The target is the Pca operon regulatory protein from Burkholderiales, and the binder is an antibody Fv made of heavy (HC) and light (LC) variable domains.

Target sequence: MHEGVRAPLYASSSGKLVLAFLDAKELEEYLARVELRPIARRSVRSVGELHRQVLSVRAEGVAYSQDEFTNGVVGFSAPVFNVHLKMIACLGLAVPTSIFEPKKLALTKLLKATAQAVTGRISSSTRVP

Starting design: VH: QVQLVQSGAEVKKPGSSVKVSCKASGYTSRFDVISWVRQAPGQGLEYLGYIFPNFDIINYNEKFKGRVTITADKSTSTAYMELSSLRSEDTAVYYCARHDALQYDSYSFDVWGQGTMVTVSS VL: DVVMTQSPLSLPVTLGQPASISCRSSQSLVDSDGDTYLNWFQQRPGQSPRRLIYKASNRSSGVPDRFSGSGSGTDFTLKISRVEAEDVGVYYCMQNYSTTRTFGQGTKLEIK

Folding the sequences together gives this model.
């Protein structure tokens, strides 16, 4: 992996969060144009699978990239919201797959709680009596 | 797909409290935001507050000055609005409405409950 | 609080003719990304409100294309190109730019 190479949206956890935020027309346009390249062992291989993953991100509130951009690496990301209730950032981590798999629940819970705390601070810091 | 079902009509005396429930069914998201709006007979819509349950973020319309309390039970996908120290002018239909904060075209109040009539009379 | 002012408050219209409803906000509803936090709702007699337009100009799913929204900043318009009998009701604009959402007073659309 070259320094400075950015993951395609379909292969990174933060990219899948971005796709989950797209409106129906934008997502349809992306899915119609995307060329799914097998970058790593578990890279998504069909538009149908990618669409299901995006819907899962919307339902679960977290996105994963498990051996999908770099073999042996898991990325996972959770959204951060502003006072307009718009997603403004992704809070993400990348860890070795061997560390992630036995600790998946704990690491995911920590990431989501941290993203929740950041969103809460944004709401508190903009509160004015 | 998503439906909001509210609790039934209530008749209350001045000075008491009312708690209205709003249960989400069908496809629901961890990023659902539930808002509460009321409408007095023959009048316009008035915002009460919202809850973003996944983040425990709550906003209240200052007009109600601590009389309104909004809560949620994530395990049952149910939000609650409680209005205390009821007055006759609180007689209204109370609505819940939702949007999915992660879904762009959901954005604001895309689904509404059926409304709950609350009548405050002696 | 952001004040939302609608005009007219009462709008008698002949079937098949266009209708236009104005909404003005006391401050800009546009964020730094250019998103506009202005929405339009329809409430038919005896029914819950229904969202027609979000982000000033985007039609909600299932809303007929005779409904359109326009405007930016502080001045917004809802148009119905050809009024039908089922369009009778009260129309509200709402801003969700601030954490405290606010509605316009409503515009009652009636068939003459």
């Amino acid at each position: 992996m070259h320094e400075g190479v950015r993951a395609p949206l379909y292969a990174s956890s933060s990219g899948k969060l971005v796709l989950a935020f797209l409106d129906a027309k934008e997502l349809e346009e992306y899915l119609a144009r995307v060329e799914l390249r097998p970058i790593a062992r578990r890279s998504v291989r069909s538009v149908g699978e990618l669409h299901r993953q995006v819907l899962s991100v919307r339902a679960e509130g977290v996105a994963y990239s498990q051996d999908e951009f770099t073999n042996g690496v898991v990325g996972f990301s959770a959204p951060v919201f502003n006072v307009h209730l718009k997603m403004i950032a992704c809070l993400g981590l990348a860890v070795p797959t061997s560390i992630f798999e036995p600790k998946k629940l704990a690491l995911t819970k920590l990431l989501k709680a941290t993203a929740q705390a950041v969103t809460g601070r944004i709401s508190s810091s903009t509160r004015v009596p | 797909q998503v439906q909001l079902v509210q609790s039934g009509a209530e008749v209350k005396k001045p000075g008491s409290s009312v708690k209205v429930s709003c249960k989400a069914s069908g496809y629901t998201s961890r990023f659902d935001v539930i808002s509460w709006v009321r409408q007095a007979p023959g009048q316009g819509l008035e915002y009460l507050g919202y809850i973003f349950p996944n983040f425990d973020i709550i906003n209240y319309n200052e007009k109600f000055k601590g009389r309104v309390t909004i809560t949620a039970d994530k395990s049952t996908s149910t939000a609650y609005m409680e209005l205390s120290s009821l007055r006759s002018e609180d007689t209204a239909v109370y609505y819940c409405a939702r949007h999915d904060a992660l879904q762009y075209d959901s954005y604001s109040f895309d689904v509404w409950g059926q409304g709950t009539m609350v009548t405050v009379s002696s | 609080d952001v004040v939302m002012t609608q005009s007219p408050l009462s709008l008698p219209v002949t079937l098949g003719q266009p209708a236009s409803i104005s909404c003005r906000s006391s401050q800009s509803l546009v964020d730094s990304d250019g998103d506009t936090y202005l929405n339009w709702f329809q409430q038919r007699p005896g029914q819950s409100p229904r969202r027609l337009i979000y982000k000033a100009s985007n039609r909600s799913s299932g809303v007929p294309d005779r409904f359109s929204g326009s405007g930016s900043g502080t001045d917004f318009t809802l148009k119905i190109s050809r009024v039908e009998a089922e369009d009778v009701g009260v129309y509200y604009c709402m801003q969700n730019y601030s954490t405290t959402r606010t509605f316009g007073q409503g515009t009652k659309l009636e068939i003459k």

The site combines nonpolar side chains, from Phe21 in a helix, Phe81 in a strand and Leu85 in a loop, with polar neighbours such as Arg58, His84 and Gln116. In the starting design, the HC meets the nonpolar residues, while the LC lies against His84 and nearby Lys86.

Every effect on binding described here, like every structure, comes from computation and has not been measured. Binder residues carry the label HC or LC and are numbered sequentially along each chain; unlabelled residues belong to the target. Each variant is made from the template, the best design up to that point, and compared with it.

The first variant changes LC aspartate 33 to tyrosine, and the predicted effect is negative. In the template, this CDR-L1 residue is one of a cluster of aspartates forming salt bridges with Lys86. Tyrosine still rests against the lysine but is uncharged, which suggests that contact with a ring does not make up for the lost ion pair.

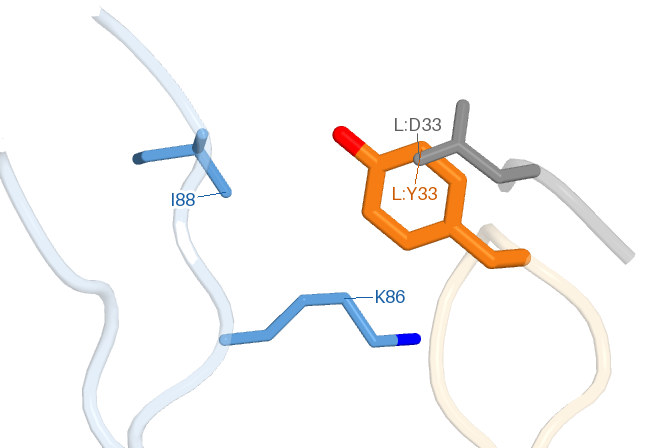
LC aspartate 33 to tyrosine, with the old side chain in gray, the new one in orange and the target's Lys86 and Ile88 in blue. These views use one predicted model apiece and draw its polar contacts as dashes; a bond that most other predictions lack is treated as absent in the text.

Changing LC aspartate 33 to glutamine also has a negative predicted effect. The neutral amide hardly reaches Lys86, and the binder shifts so that HC Tyr104 leaves Asp23 and meets the lysine. Since both an aromatic and a polar replacement fall short, the negative charge is probably what matters here.

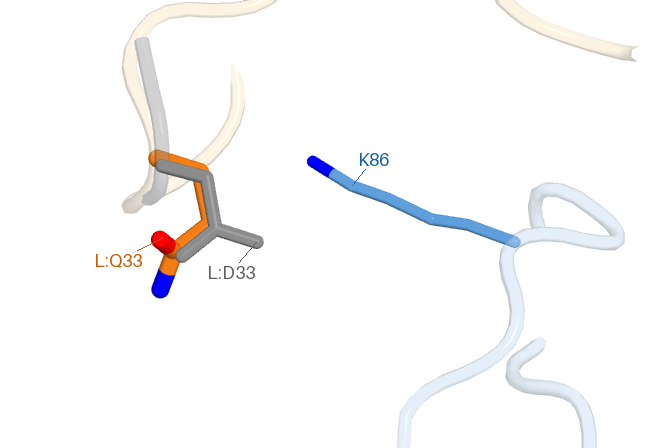
LC aspartate 33 to glutamine, beside the target's Lys86.

For HC isoleucine 57 to serine, in CDR-H2, the predicted effect is negative. Isoleucine lies against Thr119 on a target helix, whereas the small, polar serine only grazes Gln116. LC Thr99 also loses its contact with Val83. Serine probably offers too little nonpolar surface to cover this part of the site.

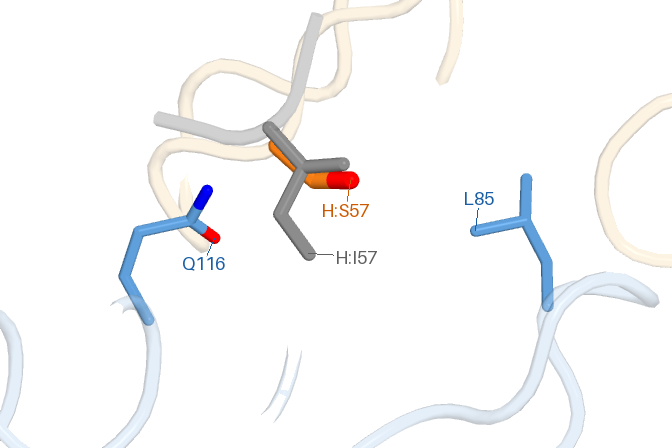
HC isoleucine 57 to serine near the target's Leu85 and Gln116, with the old binder superimposed on the new pose.

In CDR-H3, HC alanine 101 to valine has a positive predicted effect, and this variant becomes the template. Alanine makes only glancing contact with Phe21, Phe81 and Leu85; valine is similarly marginal against Phe21 and Leu85, and the pose shifts. A slightly larger hydrophobic side chain plausibly suits these surroundings, although no firm new contact accounts for the gain.

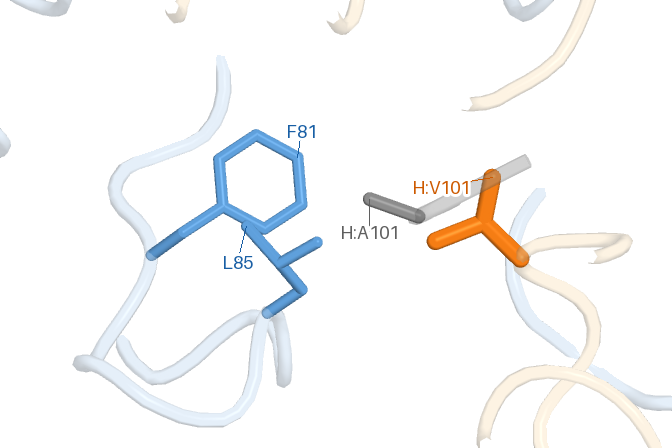
HC alanine 101 to valine, with the target's Phe81 and Leu85.

The next variant takes HC isoleucine 57 to threonine, with a negative predicted effect. In the current template, isoleucine sits against both Phe81 and Thr119. Threonine merely brushes Gln116 and Thr119, and as the binder moves, HC Val101 settles on Phe81 while LC Thr99 parts from Val83. Threonine keeps isoleucine's branching but is shorter and more polar, so this result, like that for serine, points to a need for hydrophobic bulk.

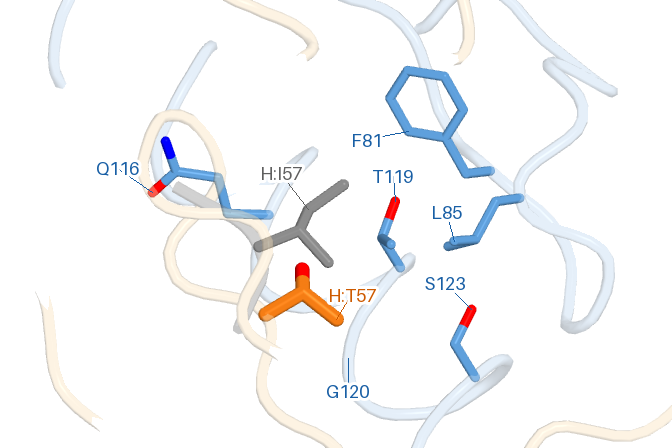
HC isoleucine 57 to threonine, among target residues including Phe81, Gln116 and Thr119.

With LC glutamine 27 to arginine, in CDR-L1, the predicted effect is positive, and the substitution is carried forward. Glutamine scarcely meets Pro129, and arginine has no persistent partner on the target. The other differences lie elsewhere: LC Asp31 trades its salt bridge with Lys86 for a hydrogen bond to His84, while LC Tyr97 loses both its packing and its backbone hydrogen bond with that histidine. The benefit may be indirect, but these contacts do not explain it.

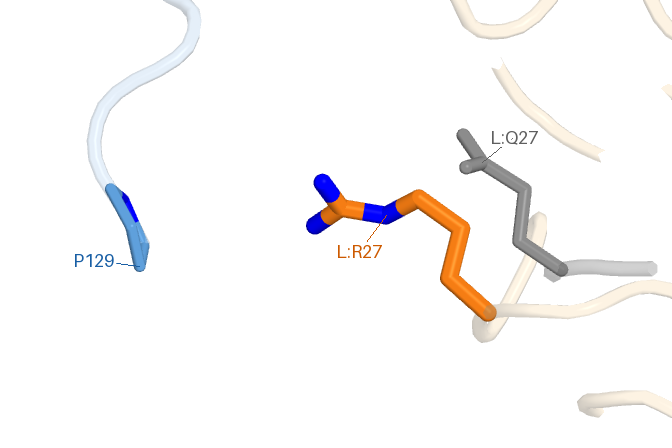
LC glutamine 27 to arginine, shown with the target's Pro129.

Further along the same loop, LC tyrosine 37 to lysine gives a negative predicted effect. Tyrosine both lies against His84 and forms a hydrogen bond with Lys86. Lysine keeps only the histidine contact. The missing hydrogen bond is a likely cost, and a positive charge in the neighbourhood of Lys86 may add to it.

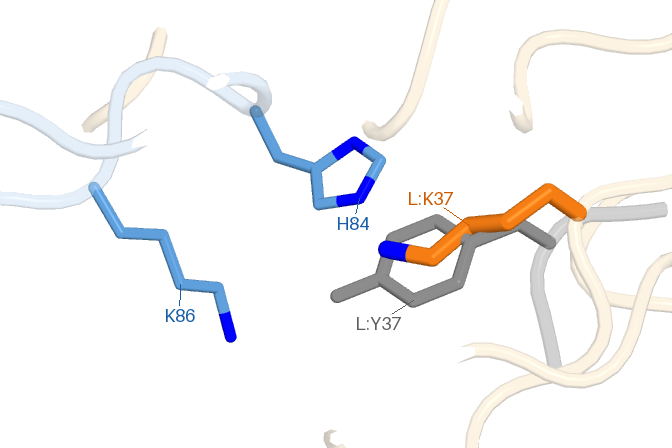
LC tyrosine 37 to lysine, beside the target's His84 and Lys86.

The predicted effect of HC leucine 102 to histidine, in CDR-H3, is negative. Leucine nestles against Phe21 and Arg58, whereas histidine contacts Asp23 in a shifted pose. HC Val101 gains a hydrogen bond from its backbone to Arg58 and a contact with Leu85, and the backbones of HC Gln103 and Phe21 become hydrogen bonded. However, HC Phe31 also comes away from Phe21 and Arg58. The new interactions apparently cannot repay the packing lost on that pair.

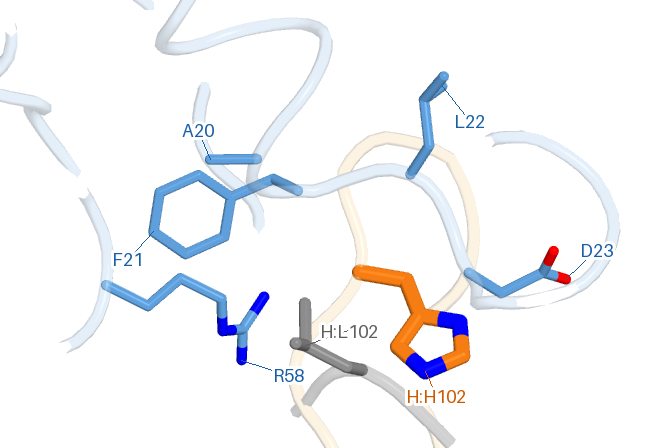
HC leucine 102 to histidine, with target residues including Phe21, Asp23 and Arg58.

In CDR-H2, changing HC asparagine 54 to valine produces a positive predicted effect, and the template takes on this substitution. Asparagine forms a hydrogen bond with the backbone of Arg58. Valine gives this up and only skims the stretch from Arg58 to Gly61, along with Lys112. The contacts offer no clear reason for the improvement. One possibility is that the hydrogen bond is worth less than the cost of stripping water from the amide.

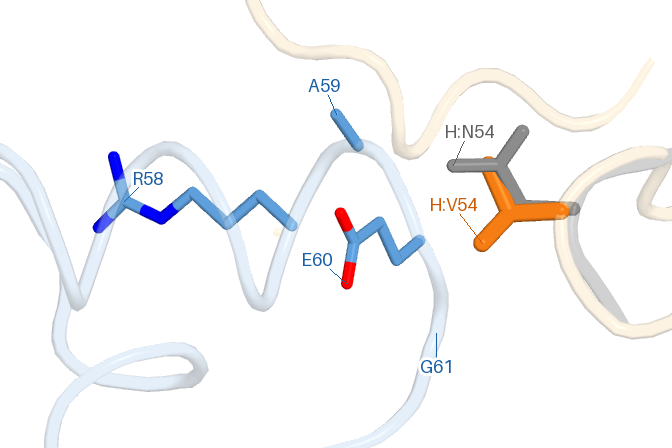
HC asparagine 54 to valine, alongside the target's Arg58, Ala59, Glu60 and Gly61.

For HC phenylalanine 31 to aspartate, in CDR-H1, the predicted effect is strongly negative. The ring covers Phe21 and Arg58, while aspartate makes only faint contact with Arg58 and Ala59 and forms no salt bridge. The binder moves, separating HC Arg30 from Arg58 and HC Phe52 from Leu85. LC Arg101 gains a hydrogen bond to the backbone of Val83, but LC Lys55 approaches the like charge of Lys86. The ring appears to help hold the wider interface in place.

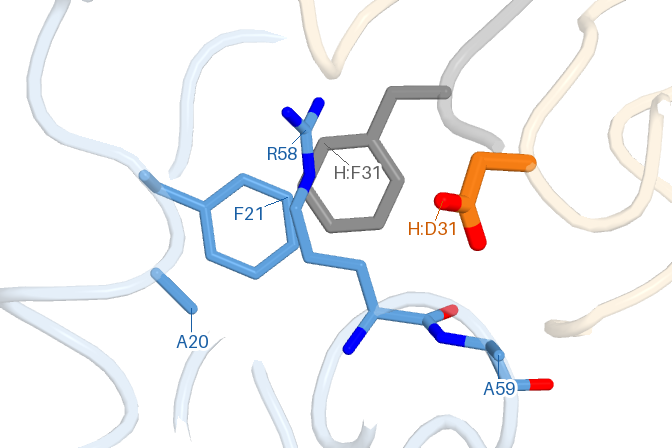
HC phenylalanine 31 to aspartate, with the target's Ala20, Phe21, Arg58 and Ala59.

At the same position, HC phenylalanine 31 to tyrosine has a negative predicted effect. Tyrosine retains the contacts with Phe21 and Arg58, so no lost partner explains the result. Its hydroxyl may be awkward to accommodate or costly to remove from water. Together with the aspartate variant, this suggests a preference for a wholly nonpolar ring.

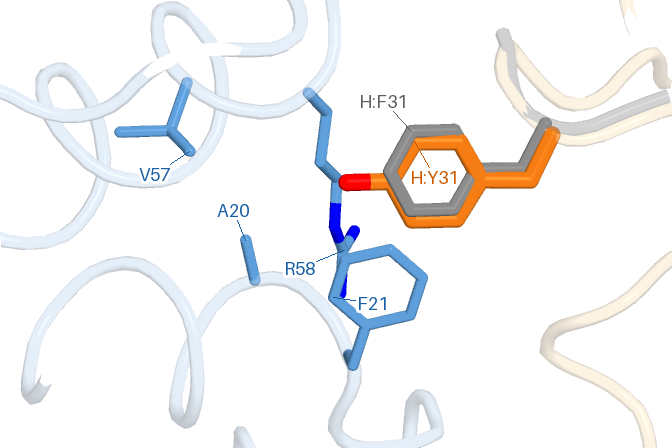
HC phenylalanine 31 to tyrosine, with the target's Ala20, Phe21, Val57 and Arg58.

The variant carrying LC threonine 99 to leucine, in CDR-L3, has an essentially neutral predicted effect, and the template keeps threonine. Threonine just reaches Ser123, while the longer leucine rests on both Val83 and Ser123. Additional packing here seems to contribute little.

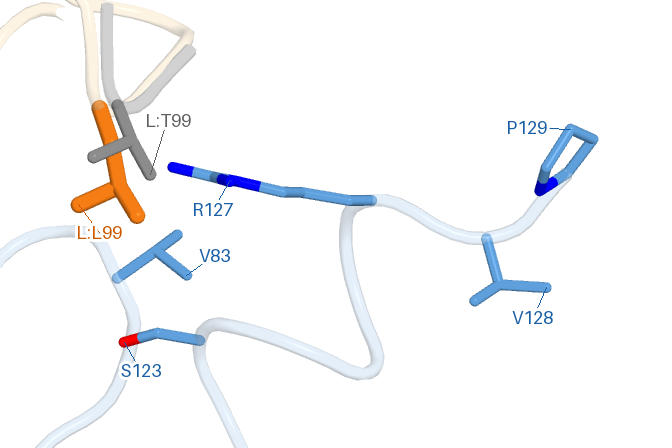
LC threonine 99 to leucine, near target residues including Val83, Ser123 and Val128.

Changing HC arginine 30 to isoleucine, in CDR-H1, gives a strongly negative predicted effect. Both side chains lie against Arg58 and Ala59, so the contacts leave this large loss unexplained. Arginine's length, flexibility or charge may matter, or a branched residue may fit the loop poorly.

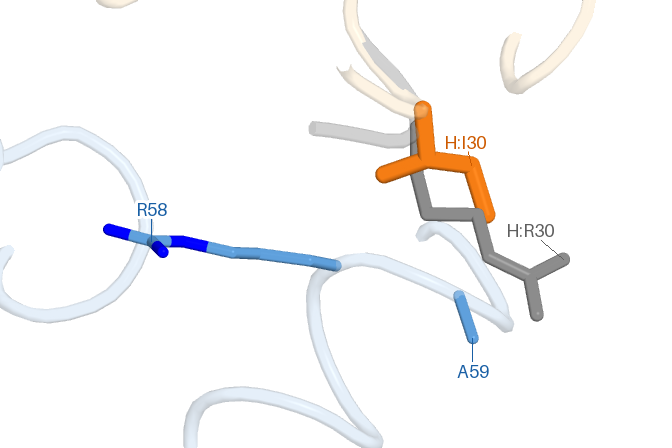
HC arginine 30 to isoleucine, beside the target's Arg58 and Ala59.

With HC leucine 102 to aspartate, the predicted effect is negative. Leucine's packing against Phe21 and Arg58 disappears, and aspartate finds no lasting partner. In the altered pose, HC Arg30 loses Ala59 and has its charge close to that of Arg58, and LC Lys55 nears Lys86, although LC Thr99 gains contact with Val83. As with histidine, a polar residue seems a poor substitute for leucine's hydrocarbon surface.

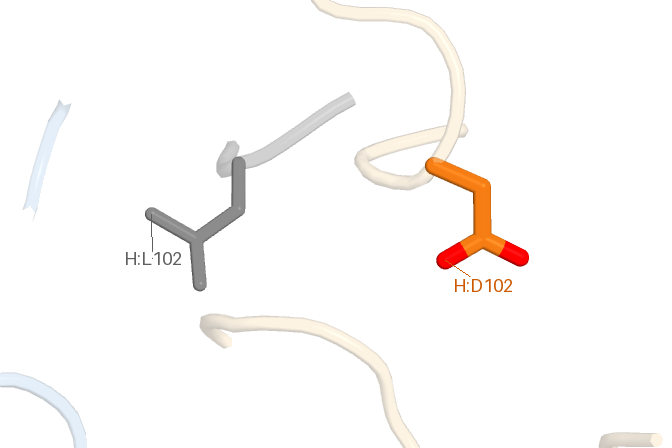
HC leucine 102 to aspartate, with the old binder superimposed on the new pose and no target residue near enough to be drawn.

The best design of the series combines HC alanine 101 to valine, LC glutamine 27 to arginine and HC asparagine 54 to valine. Relative to the starting design, their joint predicted effect is strongly positive, and the interface is modelled with confidence.

Final design: VH: QVQLVQSGAEVKKPGSSVKVSCKASGYTSRFDVISWVRQAPGQGLEYLGYIFPVFDIINYNEKFKGRVTITADKSTSTAYMELSSLRSEDTAVYYCARHDVLQYDSYSFDVWGQGTMVTVSS VL: DVVMTQSPLSLPVTLGQPASISCRSSRSLVDSDGDTYLNWFQQRPGQSPRRLIYKASNRSSGVPDRFSGSGSGTDFTLKISRVEAEDVGVYYCMQNYSTTRTFGQGTKLEIK

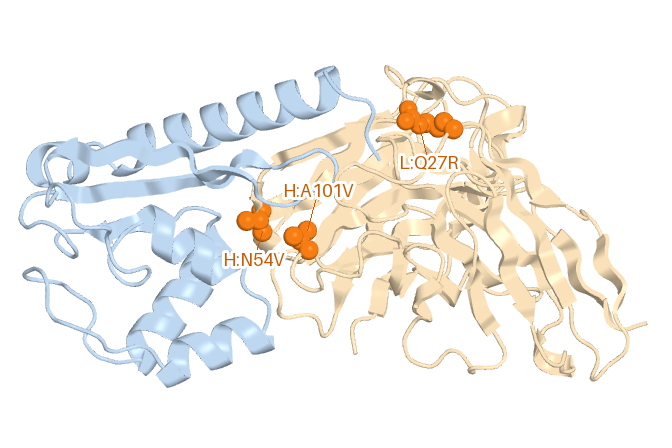
The whole final complex, with the target in pale blue, the binder in pale orange and the side chains that differ from the start as orange spheres.

Against this target, the predictions favor a binder that covers Phe21, Phe81 and Leu85 with aromatic and aliphatic side chains. HC Phe31 and HC Leu102 share Phe21 and Arg58, with HC Arg30 alongside on Arg58 and Ala59. HC Phe52, HC Phe55 and HC Ile57 gather on Phe81, while HC Val33, HC Tyr50 and HC Phe52 meet Leu85. Valine is preferred to alanine at HC 101, where it finally rests on Phe21. Valine at HC 54 and arginine at LC 27 are also favored, for less evident reasons. His84 is held by HC Tyr107, LC Tyr37 and a hydrogen bond from LC Asp31. Aspartate is preferred at LC 33 in the starting design, although its salt bridge to Lys86 is not among the final contacts.

The predictions disfavor more polar residues at HC 31, HC 57 and HC 102, isoleucine at HC 30 and lysine at LC 37. In particular, Arg58 appears better treated as a surface to pack against than as a charge to pair with, since neither aspartate tried in place of its hydrophobic partners forms a salt bridge with it.